The binder covers a largely hydrophobic helix near the C-terminus of a ROK family protein from Lactobacillales, together with the more polar loops beside it. Structures and binding effects here all come from computed models of the complex, not from measurements.

Target: MENGLVLLLGTGVGGGIVLNGQLHQGSHFQAGELSYMFAASRDMTLENTMGRRGSAVVFVNKSRELLGLAPGDGEEVLQALEERGNPKVTALFEQFCQDIVYIVHTLQISLDLDRVIFGGGISAQPLLLEGIQNKYNEIRDRVEWFKNSFEPIEIGLCKYGSEANLIGAVYQLLIEE

Starting minibinder, 79 residues: SEMRKRVIDILKALIKKAARRNPEPLYLVNLLEGVETPEEIEEVIKKLDEKEKEPDVSEEMKNVIRKMKIVLKDFLARE

Predicted structure:
Amino acid sequence: MENGLVLLLGTGVGGGIVLNGQLHQGSHFQAGELSYMFAASRDMTLENTMGRRGSAVVFVNKSRELLGLAPGDGEEVLQALEERGNPKVTALFEQFCQDIVYIVHTLQISLDLDRVIFGGGISAQPLLLEGIQNKYNEIRDRVEWFKNSFEPIEIGLCKYGSEANLIGAVYQLLIEE
Amino acid sequence: SEMRKRVIDILKALIKKAARRNPEPLYLVNLLEGVETPEEIEEVIKKLDEKEKEPDVSEEMKNVIRKMKIVLKDFLARE
Repeated sequence: MENGLVLLLGTGVGGGIVLNGQLHQGSHFQAGELSYMFAASRDMTLENTMGRRGSAVVFVNKSRELLGLAPGDGEEVLQALEERGNPKVTALFEQFCQDIVYIVHTLQISLDLDRVIFGGGISAQPLLLEGIQNKYNEIRDRVEWFKNSFEPIEIGLCKYGSEANLIGAVYQLLIEE
Repeated sequence: SEMRKRVIDILKALIKKAARRNPEPLYLVNLLEGVETPEEIEEVIKKLDEKEKEPDVSEEMKNVIRKMKIVLKDFLARE
């Protein structure tokens, strides 16, 4: 794979960009700091950064609050999503996925990428990847001129667990077709 | 092979990125210099194992070492 994106979803949004089979470092080794991206058409505030909007930890804790639970892990949130038993949690999840797809789309049209690999603690959460994939497909189907103009980007999960982090995900992007 | 060079170069770049605020991991870049063969990759893994056991190695350094070993072992298993 020559050109791809790594997104690490945790407390923020970590990133890595591979161009022509090489990690793009930037002038200050700061390429791929995607937490600092602002949401378009919003005030440029901390709450409107992709680091907050794309935070898996923030999503989980907001969802737990909607379920009447103290902050914690994602197990009850995932169960509620799978059962579709809480419309507010479902809506929050849709919004989270849309913000992630916004990042993917923006980088895809900026760099003509082949693939995105998701990592971090979320790499063990197939329901989240499915939600992101479904949202990506939904937007392509809705925006016909985009669908006709750009090849679909391949979306996948890092195989090497959260401990491998950026290093494992970039390696997978490099060696896999 | 060309893929082997790309894997080594990616590891060097990622170690340098991790070393922006703490230069300790830059030692690990030196272990990757001139590495071209599977046997040399095996030797790097052995040196990483030894380095991980040293008493003065920080937890941050151990984390980088563990990540390097995951990649290098997986790559050797492929070819």

Binder helices 1 and 4 lie against target residues I167, V170, Y171 and L174. Helix 1 also reaches the target loops around L23, F29 and E33, while helix 4 reaches Y160. Each candidate changes the binder and is compared with the parent sequence, meaning the best design so far.

## Candidate 1: I to F at position 10

Binder I10, on helix 1, rests against target Q22, L23 and V170. The variant is predicted to perform better than the parent sequence, and F10 carries forward. The ring meets target I167, V170, Y171 and L174, so the gain may come from shifting contact toward the hydrophobic helix.

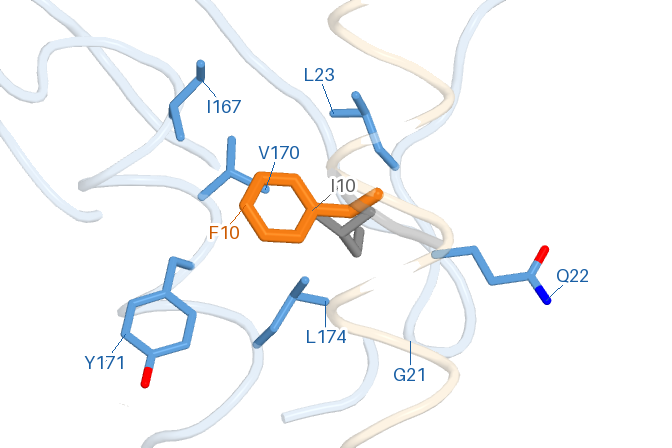
I to F at position 10 near target L23, V170 and Y171, with the old side chain gray, the new one orange and target residues blue. Dashes in these pictures mark polar contacts in a single prediction; only those that persist from model to model count as bonds in the text.

## Candidate 2: R to V at position 20

Binder R20, farther along helix 1, leans on target F29. With valine, affinity is estimated to be lower than that of the parent sequence, so R20 stays. Valine still touches F29, which suggests that this loop prefers a longer or more polar partner.

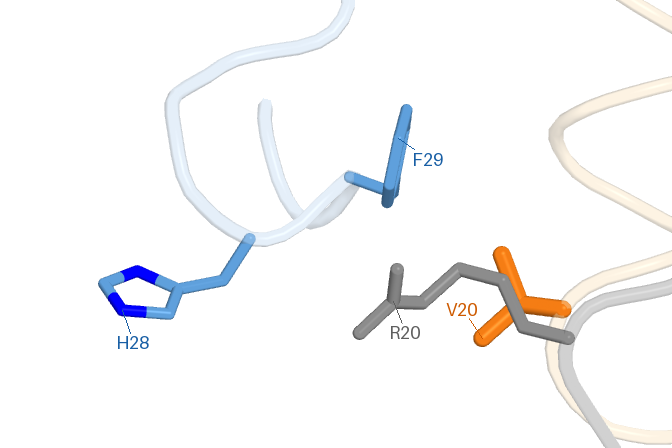
R to V at position 20, beside target H28 and F29.

## Candidate 3: V to L at position 71

Binder V71, on helix 4, sits against target Y171. The computed comparison with the parent sequence comes out far worse, and V71 stays. No reliable bound arrangement emerges, so it is only an inference that leucine is too long for the space.

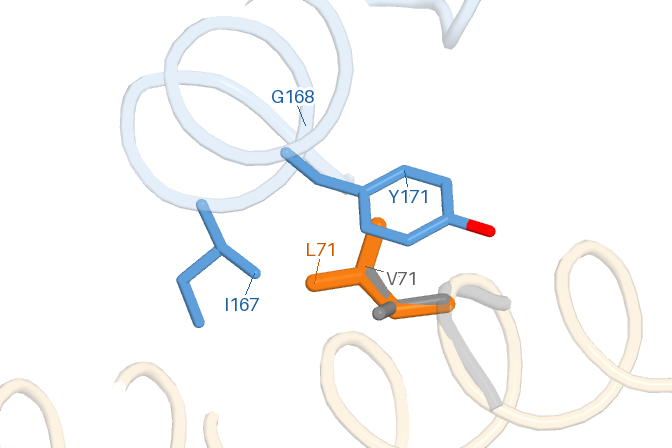
V to L at position 71, with target I167, G168 and Y171.

## Candidate 4: K to L at position 67

Binder K67, on helix 4, lies along target E163, A164 and I167. Against the parent sequence, leucine likely loses on predicted binding and is dropped. The complex is too uncertain to read contacts from, though a branched side chain may fit poorly where lysine can bend away.

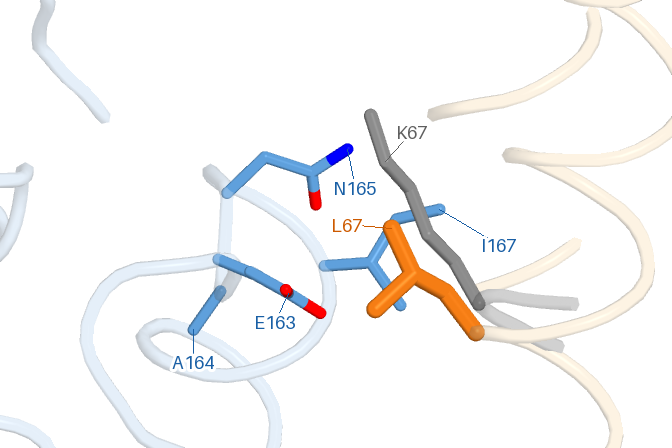
K to L at position 67, with target E163, A164, N165 and I167.

## Candidate 5: F to W at position 10

Binder F10 touches target I167, V170, Y171 and L174. The tryptophan variant shows sharply reduced binding in the prediction and is set aside. The binder cannot be placed with confidence, plausibly because the larger indole ring holds the two surfaces apart.

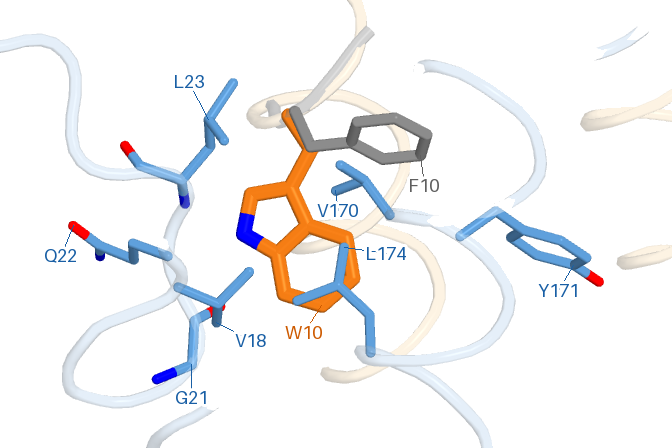
F to W at position 10, overlaid on the parent sequence's pose, with target L23, V170, Y171 and L174.

## Candidate 6: F to I at position 75

Binder F75, on helix 4, rests on target Y171 and hydrogen bonds to it through the backbone. This candidate is expected to bind much more weakly than the parent sequence, so F75 stays. There is no dependable pose to inspect. Isoleucine offers the same backbone groups, so the lost ring or the added beta branch is the likelier cause.

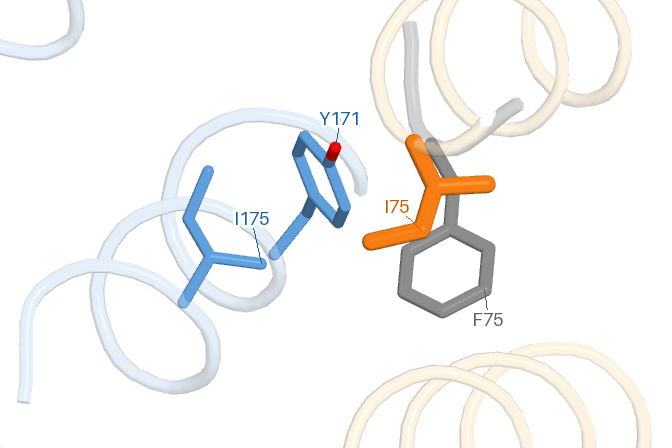
F to I at position 75, beside target Y171 and I175.

## Candidate 7: F to A at position 10

This change removes the binder ring that contacts target I167, V170, Y171 and L174. In the models, the variant performs better than the parent sequence, and A10 carries forward. Alanine only grazes target L23, V170 and L174, while binder I70 gains contact with target A164.

Alanine thus ranks first, followed by phenylalanine and isoleucine, with tryptophan far below phenylalanine. Size alone cannot explain that. Perhaps a methyl group lets the whole binder settle best, while phenylalanine partly repays its bulk through contacts that suit its shape.

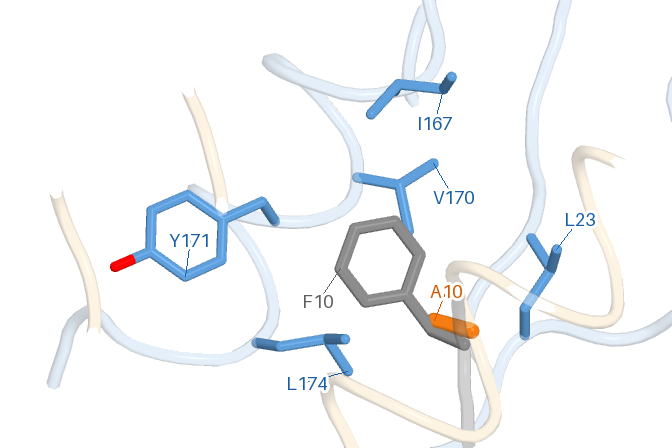
F to A at position 10, with target L23, V170, Y171 and L174.

## Candidate 8: K to A at position 67

Binder K67 now runs past target E163, A164, N165 and I167. The variant's estimated affinity is higher than that of the parent sequence, and A67 is kept. Alanine still meets target A164 and I167, and binder I70 picks up target E163. Since leucine loses here, the benefit probably reflects small size more than simple removal of the charge.

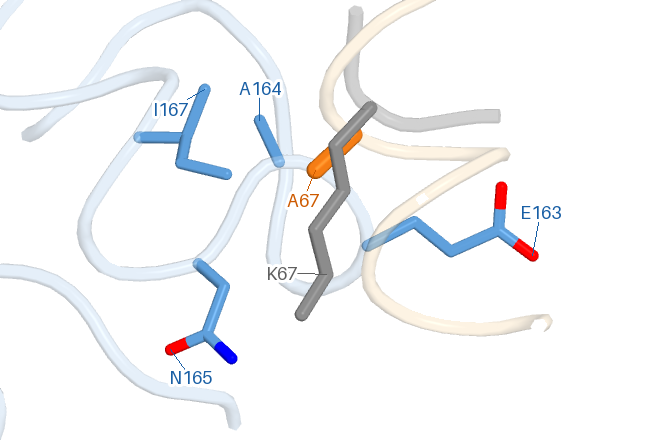
K to A at position 67, with target E163, A164, N165 and I167.

## Candidate 9: D to W at position 74

Binder D74, on helix 4, nestles against target Y160 and Y171 and hydrogen bonds to both. Relative to the parent sequence, the prediction is far worse, so D74 stays. The models give no trustworthy placement. Tryptophan cannot accept hydrogen bonds as a carboxylate does, and its bulk may add to the cost.

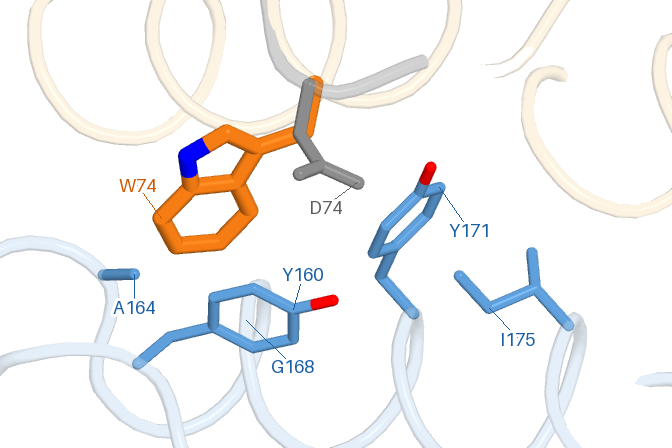
D to W at position 74, with target Y160, A164 and Y171.

## Candidate 10: L to M at position 14 and V to Y at position 71

Binder L14, on helix 1, sits among target L23, L166, I167 and V170, while binder V71 touches target I167 and Y171. The pair likely loses heavily on computed binding, and neither change is kept. No convincing complex is found. The earlier leucine result makes crowding at position 71 a reasonable suspect, but the two effects cannot be separated.

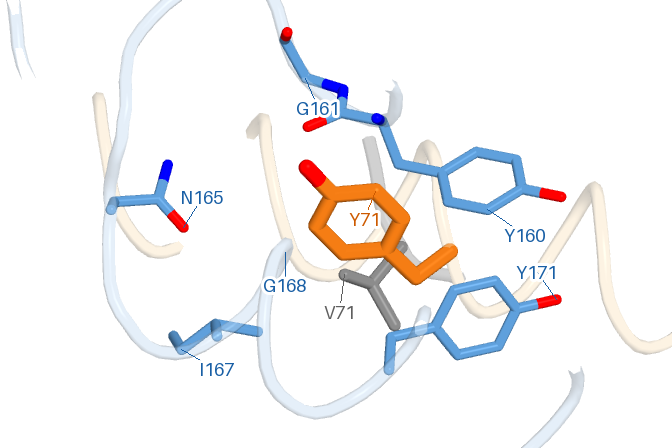
V to Y at position 71, with target Y160, I167, G168 and Y171.

## Candidate 11: L to I at position 11

Binder L11, on helix 1, contacts target I167. The variant shows essentially unchanged predicted binding, and L11 stays. Isoleucine only brushes I167, suggesting that this particular contact contributes little.

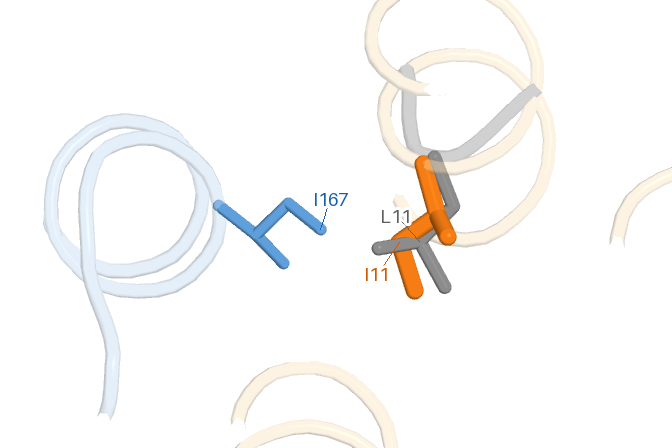
L to I at position 11, beside target I167.

## Candidate 12: V to I at position 7

Binder V7, on helix 1, leans against target Y171. This candidate is modelled to bind about as strongly as the parent sequence, which is retained. Isoleucine keeps the same partner, and its extra carbon apparently finds nothing useful to cover.

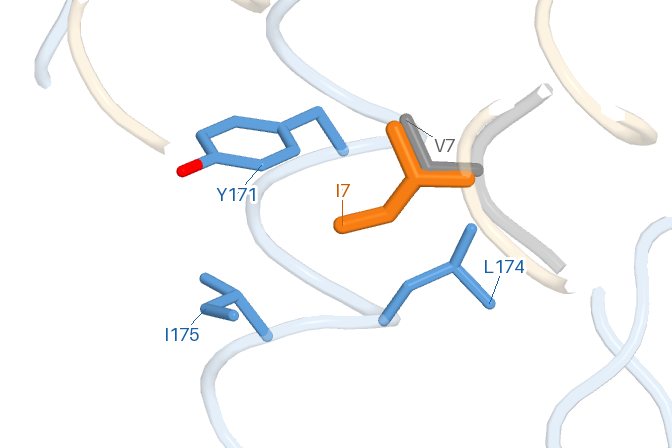
V to I at position 7, with target Y171, L174 and I175.

## Candidate 13: R to Q at position 20

In the current parent sequence, binder R20 touches target Q30. The variant is predicted to perform on par with it, and R20 stays. Glutamine lies against target F29 and hydrogen bonds to the backbone of target H28. Taken with the valine result, this suggests that reach and polarity matter more than positive charge.

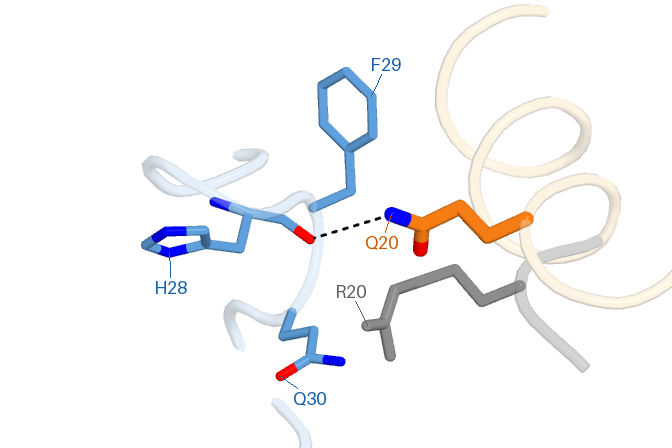
R to Q at position 20, with target H28, F29 and Q30.

## Candidate 14: L to R at position 14

Binder L14 occupies the patch formed by target L23, L166, I167 and V170. Estimated affinity falls below that of the parent sequence, so L14 stays. Arginine holds on to L166 and I167 but loses L23 and V170. It probably pays for both poorer packing and a charge in nonpolar surroundings.

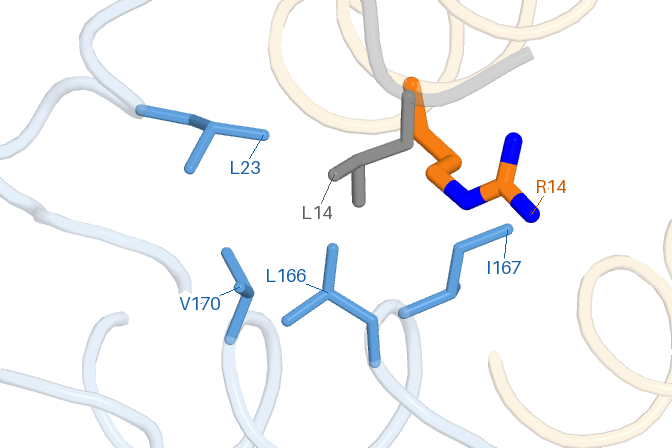
L to R at position 14, with target L23, L166, I167 and V170.

## Candidate 15: V to L at position 7

Binder V7 again starts against target Y171. The computed result is roughly equivalent to the parent sequence, and V7 stays. Leucine also meets Y171, so this site seems to accept any of these aliphatic shapes, unlike position 71, where the same change is costly.

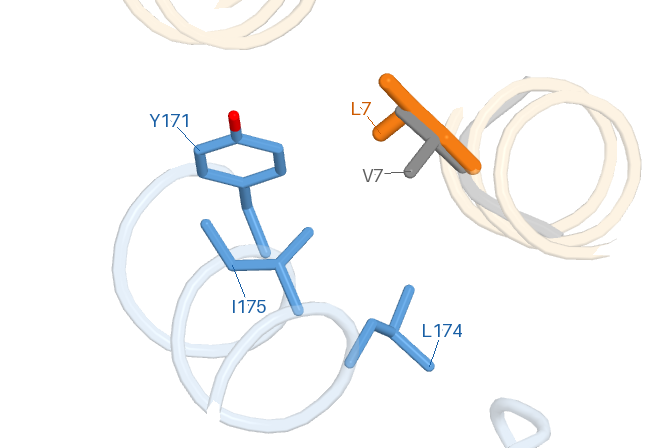
V to L at position 7, with target Y171, L174 and I175.

## Candidate 16: A to I at position 13 and I to M at position 15

On helix 1, binder A13 touches target Q25, while binder I15 has no consistent target partner. Against the parent sequence, the pair likely wins on predicted binding, and both changes carry forward.

Binder I13 spans target L23, Q25 and F29, and binder M15 reaches target I167. Binder K17 and R20 also gain contact with F29, and R20 hydrogen bonds to the backbone of target H28. Broader hydrophobic coverage is a plausible explanation, but neither change is tested alone, so neither can claim the credit.

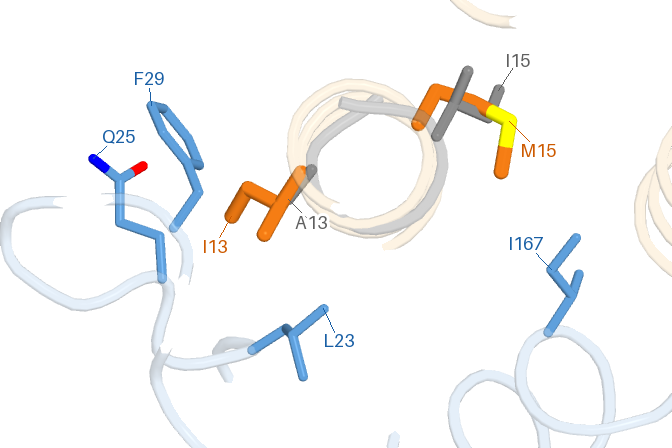
A to I at position 13 and I to M at position 15, with target L23, Q25, F29 and I167.

## Candidate 17: V to A at position 57

Binder V57 sits in a loop and makes no lasting contact with the target. This candidate is expected to bind about as well as the parent sequence, and V57 stays. Alanine is also out of reach of the target, which probably explains the tie.

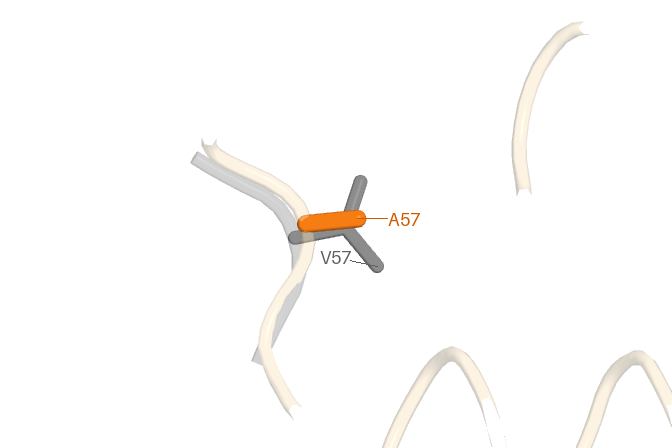
V to A at position 57, with no target residue near enough to draw.

## Candidate 18: M to K at position 3

Binder M3, at the start of helix 1, lies on target L174 and I175. The variant's modelled performance is about level with the parent sequence, so M3 stays. Lysine loses L174 but still touches I175 and hydrogen bonds to its backbone, which may be an even trade.

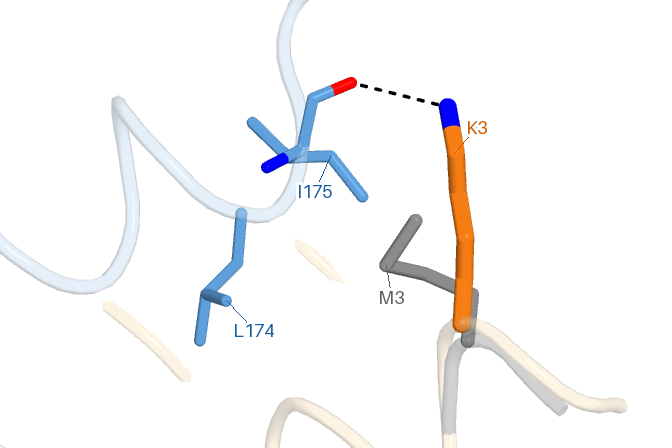
M to K at position 3, beside target L174 and I175.

## What this target wants

The best design of the series is: SEMRKRVIDALKILMKKAARRNPEPLYLVNLLEGVETPEEIEEVIKKLDEKEKEPDVSEEMKNVIRAMKIVLKDFLARE

It carries A10, I13, M15 and A67, ranks far above the start in predicted binding, and has a confidently modelled interface.

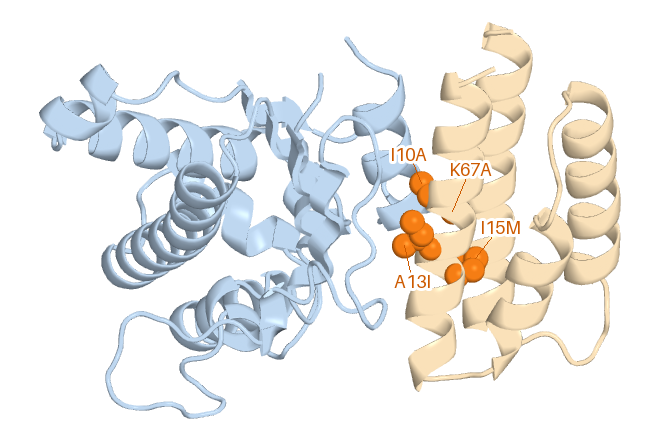
The whole final complex, with the target pale blue, the binder pale orange and side chains that differ from the start as orange spheres.

The predictions favor a close hydrophobic fit around target I167 and Y171, supplied by binder L14, a compact V71 and an aromatic F75, with alanine at positions 10 and 67. They also favor binder I13 and M15 as a pair, extending coverage over target L23, F29 and I167.

Polar groups frame that core in the final model. Binder D74 and R78 hydrogen bond to target Y160 and Y171, and binder K17 forms a salt bridge with target E33, although K17 and R78 are never varied. Position 20 does best with a long polar residue such as arginine or glutamine. Positions 3, 7, 11 and 57 tolerate the changes tried.

The predictions argue against tryptophan at 10 or 74, arginine at 14, valine at 20, leucine at 67, added bulk at 71 and isoleucine at 75. On this surface, a side chain that touches more of the target does not necessarily give a better predicted fit for the binder as a whole.